# Substitutions in a nanobody against a Burkholderiales nucleotidyltransferase domain protein

The target was a polymerase beta nucleotidyltransferase domain-containing protein from Burkholderiales.

Target sequence: MRKTSGVADVLTTALTPLEKQIAVAFIFGSVAQGRESATSDIDVMLIGSLGFDDAVRHLWPLQPSLSREINPQVFSCEQFAARVDEPFFRDVLGKPKLFLIGGNDELAELVGGEP

Starting nanobody binder, numbered sequentially along the chain: QVQLVESGGGLVQPGGSLRLSCAASGFEFEGLDPYLMGWFRQAPGQGLEAVAAIFVESGSAYYADSVKGRFTISRDNSKNTLYLQMNSLRAEDTAVYYCAARARYRDSPGRFSTYWGQGTLVTVSS

Here is the predicted structure of the unmutated complex.
Amino acid sequence: MRKTSGVADVLTTALTPLEKQIAVAFIFGSVAQGRESATSDIDVMLIGSLGFDDAVRHLWPLQPSLSREINPQVFSCEQFAARVDEPFFRDVLGKPKLFLIGGNDELAELVGGEP
Amino acid sequence: QVQLVESGGGLVQPGGSLRLSCAASGFEFEGLDPYLMGWFRQAPGQGLEAVAAIFVESGSAYYADSVKGRFTISRDNSKNTLYLQMNSLRAEDTAVYYCAARARYRDSPGRFSTYWGQGTLVTVSS
Repeated sequence: MRKTSGVADVLTTALTPLEKQIAVAFIFGSVAQGRESATSDIDVMLIGSLGFDDAVRHLWPLQPSLSREINPQVFSCEQFAARVDEPFFRDVLGKPKLFLIGGNDELAELVGGEP
Repeated sequence: QVQLVESGGGLVQPGGSLRLSCAASGFEFEGLDPYLMGWFRQAPGQGLEAVAAIFVESGSAYYADSVKGRFTISRDNSKNTLYLQMNSLRAEDTAVYYCAARARYRDSPGRFSTYWGQGTLVTVSS
């Protein structure tokens, strides 16, 4: 239920061609925590059947207009679920996220959560 | 240290052609695996625009709509050199062209760096 930022809108639009291949996508790190500087990288989690090269292809052209580097982290649903207990993944899961595709319910399903 | 050095810019008439080159070095010393190389351009008073990129492993290329059919990106792996063949040049193509490479750290998956060249000026004018 986070308010969508201008960066989030730009990224969501750029990911539209991959939408059917993405189960969950969100910004994390300093941008999502509201602690970004003007030069902060944009860290993006992309979970689904998409390929890393396709993610890069759609996000790479945005970097000049955003004046920032975009760091995509791409995992299949199975890869993500298997790694959720690793320190990096626990840290990401425990901190604020700006969802681009899907939301907390979809993320919880991936990690064996609620319903 | 990573270096990207562009060359091949200059003055050309509309409808003419130029070939840009970008010589890349130093990735192996830094423990980096480049996976994408490309060209950006910046016209006077404008922001950077992505022009074309090529994936190092697959050789797949991507182009901005404004240059499709006119520009061709290619890479010579044996010389670690990136090229941009620019045909049917227009006044709108006048810009400083920058070579860029995106690399991932070999021992730190998910960590990336982007490296930039110094730029080469292309002027398309009568």

All structures and outcomes here were predicted by computation and have not been checked by experiment.

## Design 1: A61V + Y62R

Two neighbours in the binder's CDR2 were replaced, A61 by valine and Y62 by arginine. Their contacts were unknown, because the starting binder could not be placed reliably on the target. Predicted affinity decreased, and the start remained the running best. The new placement was also uncertain and offered no explanation.

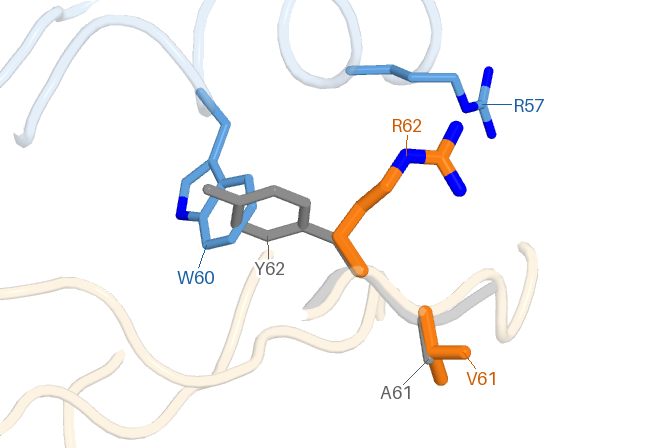
A61V + Y62R near target R57 and W60, with the old binder overlaid on the new pose, old side chains gray, new ones orange and target residues blue. Each close-up shows one of several predicted models, with close polar atoms joined by dashes; the discussion ignores those that don't recur across predictions.

## Design 2: R102E

Binder R102 in CDR3, with no established partners, became glutamate. This charge reversal was expected to hurt. No dependable binding mode emerged to show why.

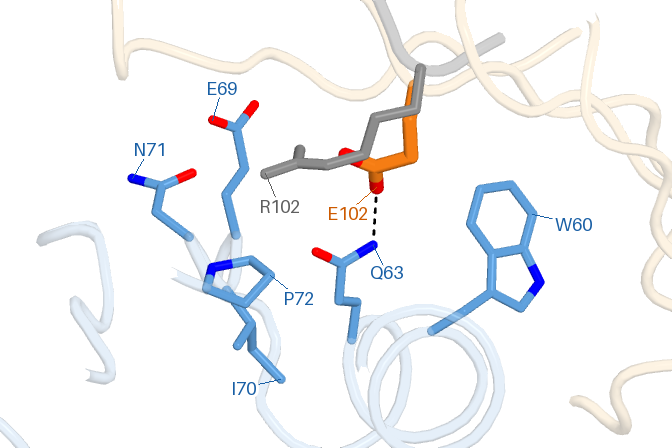
R102E with target W60, Q63, E69 and P72.

## Design 3: F55Y + S113E

The binder gained a hydroxyl at F55 in CDR2 and a negative charge at S113 in CDR3, neither of which had known contacts. Predicted affinity fell. The complex stayed poorly defined, and neither substitution could be singled out.

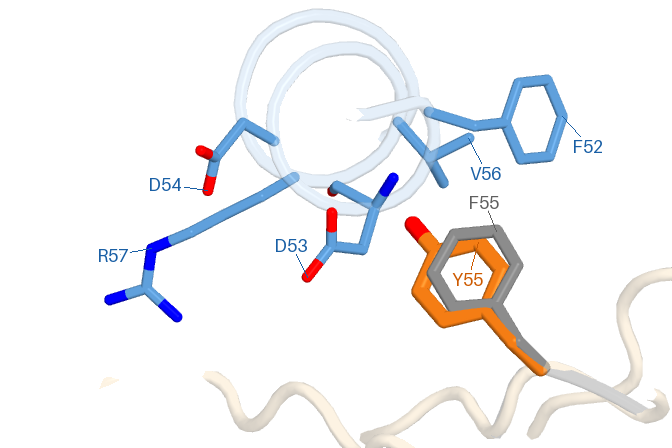
F55Y near target F52, D53, V56 and R57, with the old binder overlaid on the new pose.

## Design 4: R102F

Binder R102, still without defined contacts, became phenylalanine. Predicted affinity increased greatly, making this the running best. The binder now took up a clear position, with F102 against V56 and W60 in a helical stretch of the target. An uncharged ring probably suited this hydrophobic patch better than either arginine or glutamate, whose charges are costly to bury.

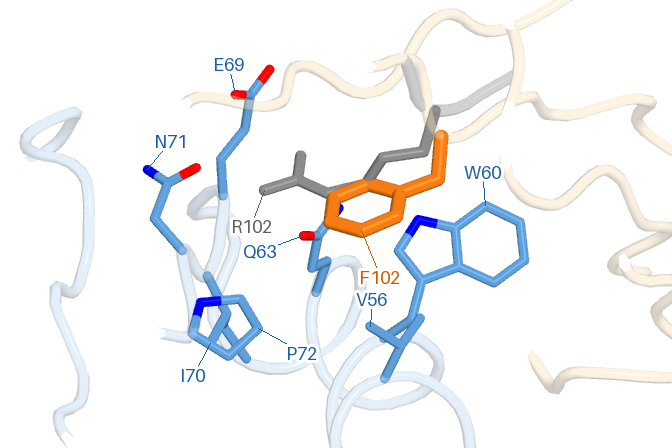
R102F with target V56, W60, Q63 and P72.

## Design 5: L36Q

Binder L36 in CDR1, which lay against target W60, became glutamine. The substitution was expected to hurt badly. The binder no longer had a reliable placement, suggesting that a polar amide was a poor replacement for hydrocarbon beside the tryptophan ring.

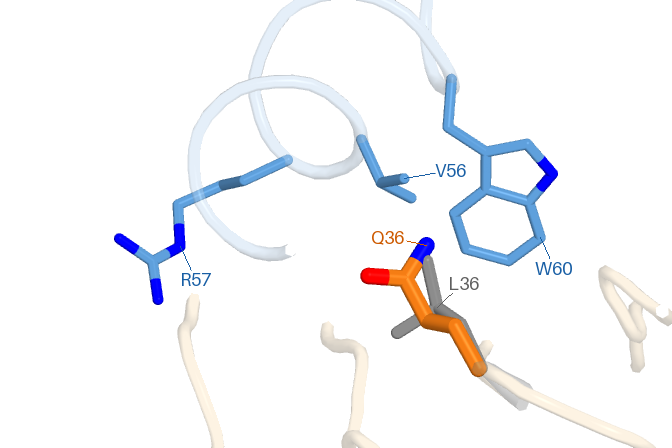
L36Q with target V56, R57 and W60.

## Design 6: T114I

Isoleucine replaced binder T114 in CDR3. The threonine had touched target W60, hydrogen-bonded to W60 and Q63, and made a backbone hydrogen bond to E69. Predicted affinity dropped steeply, and the binding mode became uncertain. Isoleucine keeps threonine's branching but is larger and lacks the hydroxyl, so the site may have needed a side chain capable of polar contacts.

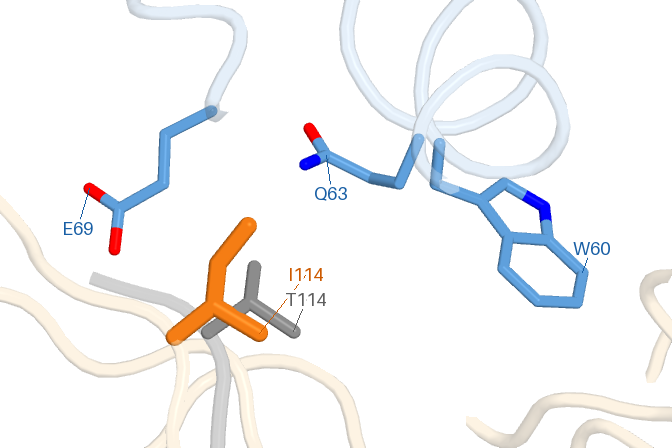
T114I with target W60, Q63 and E69.

## Design 7: Y62M

Binder Y62, which rested on target R57, was exchanged for methionine. The result was a decrease in predicted affinity. M62 still touched R57 and binder F55 gained contact with target V56, but binder T114 lost its hydrogen bond to target W60. A flat aromatic ring may have partnered the arginine better than a flexible chain did.

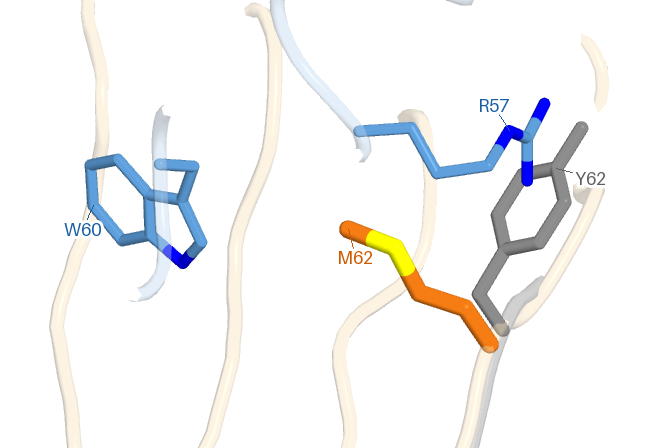
Y62M with target R57 and W60.

## Design 8: G110Y

Binder G110 in CDR3, whose only contact was a backbone hydrogen bond to target Q73, became tyrosine. This was expected to help, and the design became the running best. Y110 kept the backbone bond, lay against target Q73, F75 and F88, and hydrogen-bonded to target R83. The likely benefit was covering a partly aromatic surface that glycine, with no side chain, could not reach.

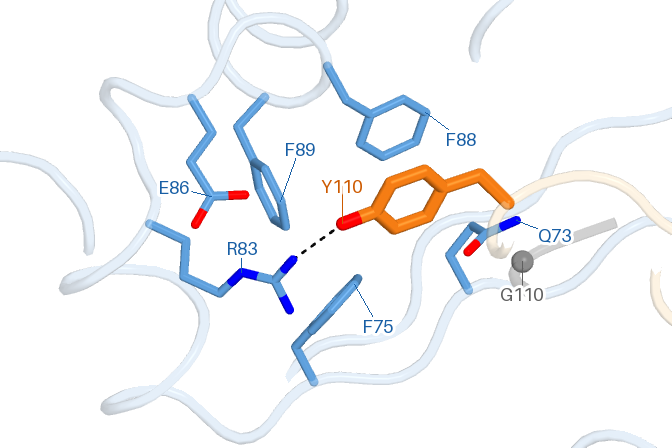
G110Y with target Q73, F75, R83 and F88.

## Design 9: Y105S

Serine replaced binder Y105, a CDR3 residue with no lasting hold on the target. Predicted affinity was essentially unchanged, and the substitution was not kept. S105 made no persistent contact either. Binder R111 gained salt bridges to target D41 and D43, but these brought no evident net benefit.

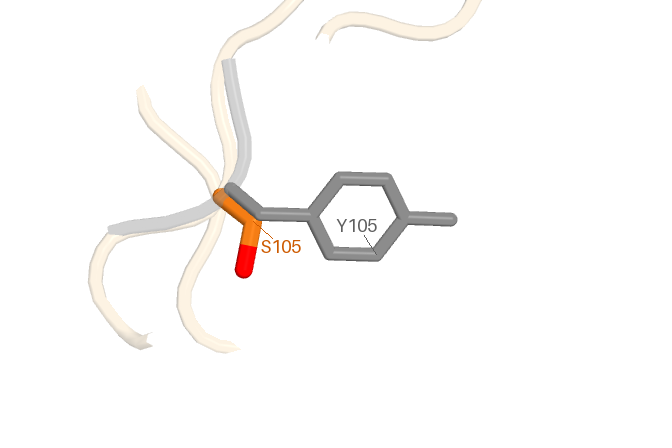
Y105S, with no target residue near enough to draw.

## Design 10: L36W + T114N

Binder L36 became tryptophan and T114 became asparagine. Both had touched target W60, and T114 had also hydrogen-bonded to target W60, Q63 and E69. Together they caused a large decrease in predicted affinity, leaving no trustworthy pose. Crowding by the tryptophan or a misplaced asparagine amide could have been responsible, but the two effects could not be separated.

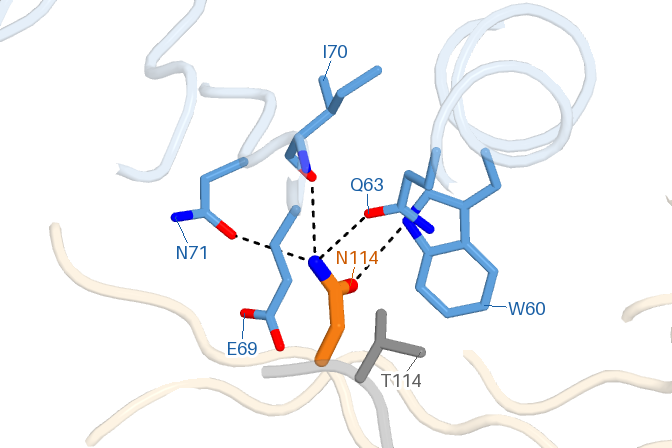
T114N with target W60, Q63, E69 and N71.

## Design 11: Y110L

Leucine replaced binder Y110, which had contacted target Q73, F75, R83 and F88. Predicted affinity held about level, so tyrosine stayed. L110 kept the backbone bond to Q73 and the packing against Q73 and F88, while losing F75 and R83. This suggested that hydrophobic bulk mattered more here than the tyrosine's hydroxyl.

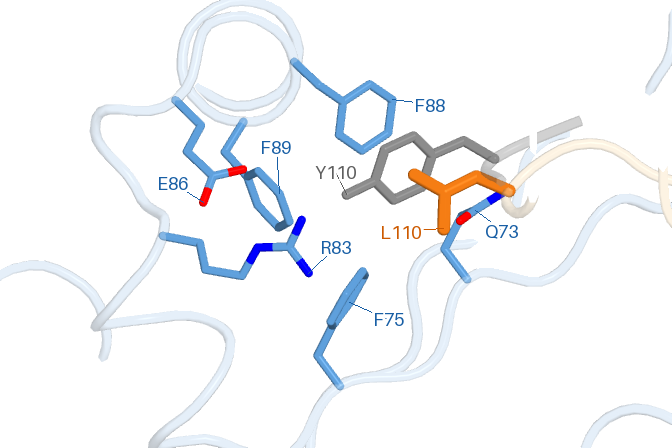
Y110L with target Q73, F75, R83 and F88.

## Design 12: R104D + F112M

In the binder's CDR3, R104 became aspartate and F112 became methionine. The arginine had no regular partner, while the phenylalanine leaned on target F52. The pair was expected to hurt. M112 touched target F52, N71 and P72, and binder A53 reached target W60, so the contacts did not explain the decline.

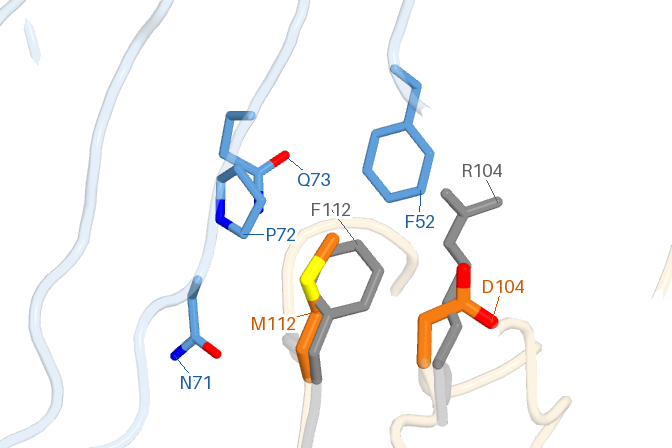
R104D + F112M with target F52, N71, P72 and Q73.

## Design 13: F102I + T114R

Binder F102, which covered target V56 and W60, became isoleucine, while T114, bonded to target W60, Q63 and E69, became arginine. Predicted affinity decreased sharply. I102 kept W60 but lost V56, and R114 traded the threonine's hydrogen bonds for a salt bridge and packing with E69. Binder A53 gained target W60, but binder F40, A100 and W116 lost target P61, W60 and P64, respectively. Packing along the helical surface had apparently loosened, though this design alone could not show which substitution was responsible.

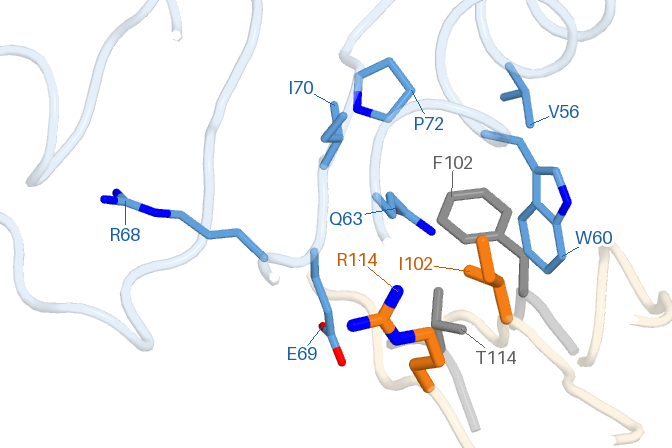
F102I + T114R with target V56, W60, Q63 and E69.

## Design 14: F55Y

Binder F55, which sat against target D53 and V56, became tyrosine. Predicted affinity went down. Y55 still touched D53 and hydrogen-bonded to its backbone, but no longer reached V56. The new bond perhaps failed to repay the lost hydrophobic contact and the cost of stripping water from the hydroxyl.

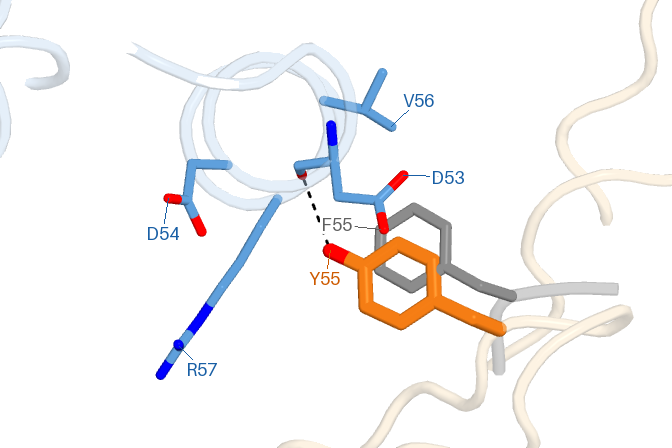
F55Y with target D53, D54, V56 and R57.

## Design 15: F112L

Leucine took the place of binder F112, the neighbour of target F52. The substitution was expected to be roughly neutral and was not carried forward. L112 touched target N71 and P72 instead. Elsewhere, gains such as binder A50 and A53 meeting target W60 may have offset losses such as the hydrogen bond from binder Y35 to target D53.

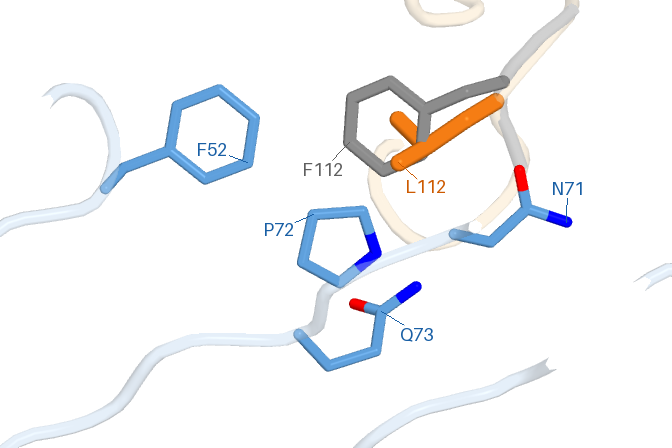
F112L with target F52, N71, P72 and Q73.

## Design 16: Y62Q + R104L

Binder Y62, lying against target R57, became glutamine, and R104, with no stable contact, became leucine. The combination lowered predicted affinity. Q62 touched and hydrogen-bonded to R57, and L104 reached target F52, but binder W116 lost target P64. Removing the ring at position 62 was a plausible cause given design 7, although R104L could also have contributed.

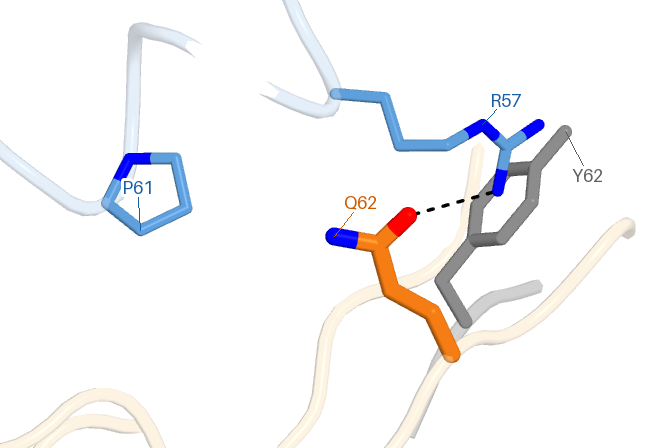
Y62Q with target R57 and P61.

## Design 17: T114R

Arginine alone replaced binder T114, the hydrogen-bonding partner of target W60, Q63 and E69. Predicted affinity stayed about the same, and threonine was retained. R114 formed salt bridges with target D41 and E69 and a hydrogen bond to target N71, while several other contacts rearranged. These polar interactions, unavailable to isoleucine, probably compensated for those lost. The large decrease in design 13 therefore pointed to F102I, by itself or in combination with the arginine.

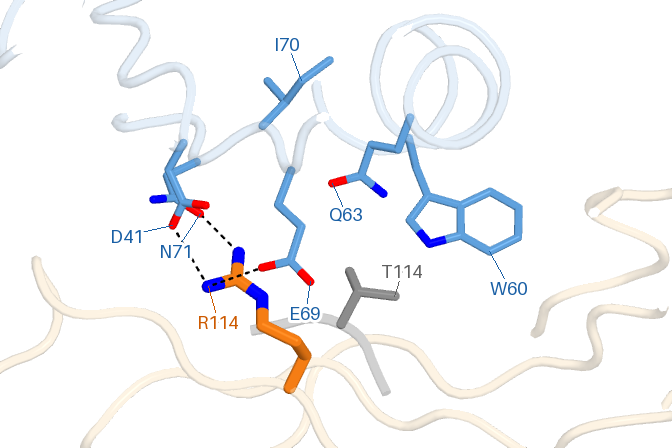
T114R with target D41, W60, Q63, E69 and N71.

## Design 18: D107S + S108N

In the binder's CDR3, D107 became serine and S108 became asparagine. Neither had touched the target consistently. Predicted affinity rose greatly, and this became the running best. The new residues made no lasting contacts either, so direct interactions did not explain the gain. A change in loop shape or the removal of a negative charge might have helped, but neither substitution was tested alone.

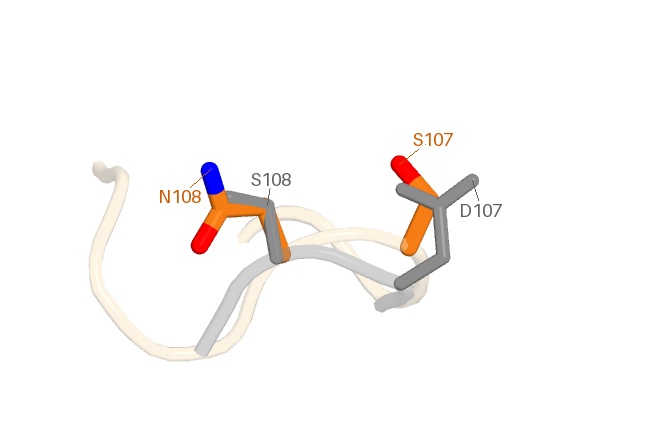
D107S + S108N, with no target residue close enough to show.

## The overall best design

Design 18 was the best overall. It carried R102F + D107S + S108N + G110Y, with a confidently modelled interface and far higher predicted affinity than the start.

Final sequence: QVQLVESGGGLVQPGGSLRLSCAASGFEFEGLDPYLMGWFRQAPGQGLEAVAAIFVESGSAYYADSVKGRFTISRDNSKNTLYLQMNSLRAEDTAVYYCAAFARYRSNPYRFSTYWGQGTLVTVSS

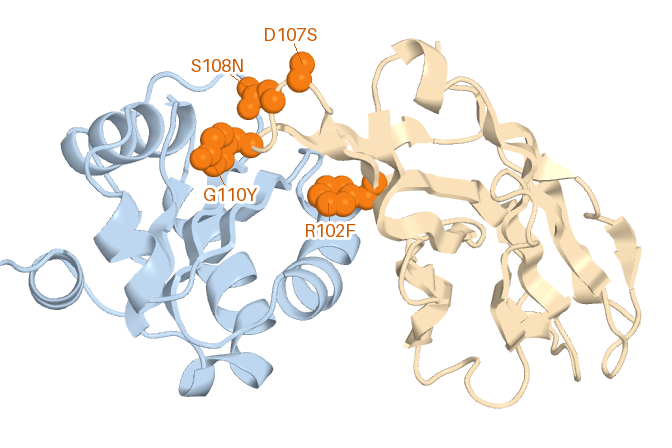
The whole final complex, with the target pale blue, the binder pale orange and the side chains that differ from the start as orange spheres.

## What this target wants from a binder

The predictions favored a hydrophobic cover over target W60, supplied by binder L36, F40, A100 and F102. Phenylalanine was the best residue tried at position 102, where it also reached target V56 and P72 in the final complex. Leucine was strongly preferred to glutamine at position 36. The binder's framework residues F40, L48, A50 and W116 extended the cover over target P61 and P64, though they were never varied.

Along the target's strand and adjoining loop, binder positions 110 and 114 made backbone hydrogen bonds. Position 110 favored a bulky side chain reaching target F88, either tyrosine or leucine. Position 114 favored one that could make polar contacts, either threonine or arginine. Elsewhere on the binder, the predictions preferred phenylalanine at 55 and tyrosine at 62, accepted phenylalanine or leucine at 112, and strongly favored S107 with N108 despite their lack of steady contacts.

The changes to avoid, by these predictions, were charge at binder position 102, a polar amide at 36, a purely hydrophobic side chain at 114, an added hydroxyl at 55, and loss of the ring at 62 and probably at 102. Extra hydrogen bonds or salt bridges did not by themselves signal higher predicted affinity.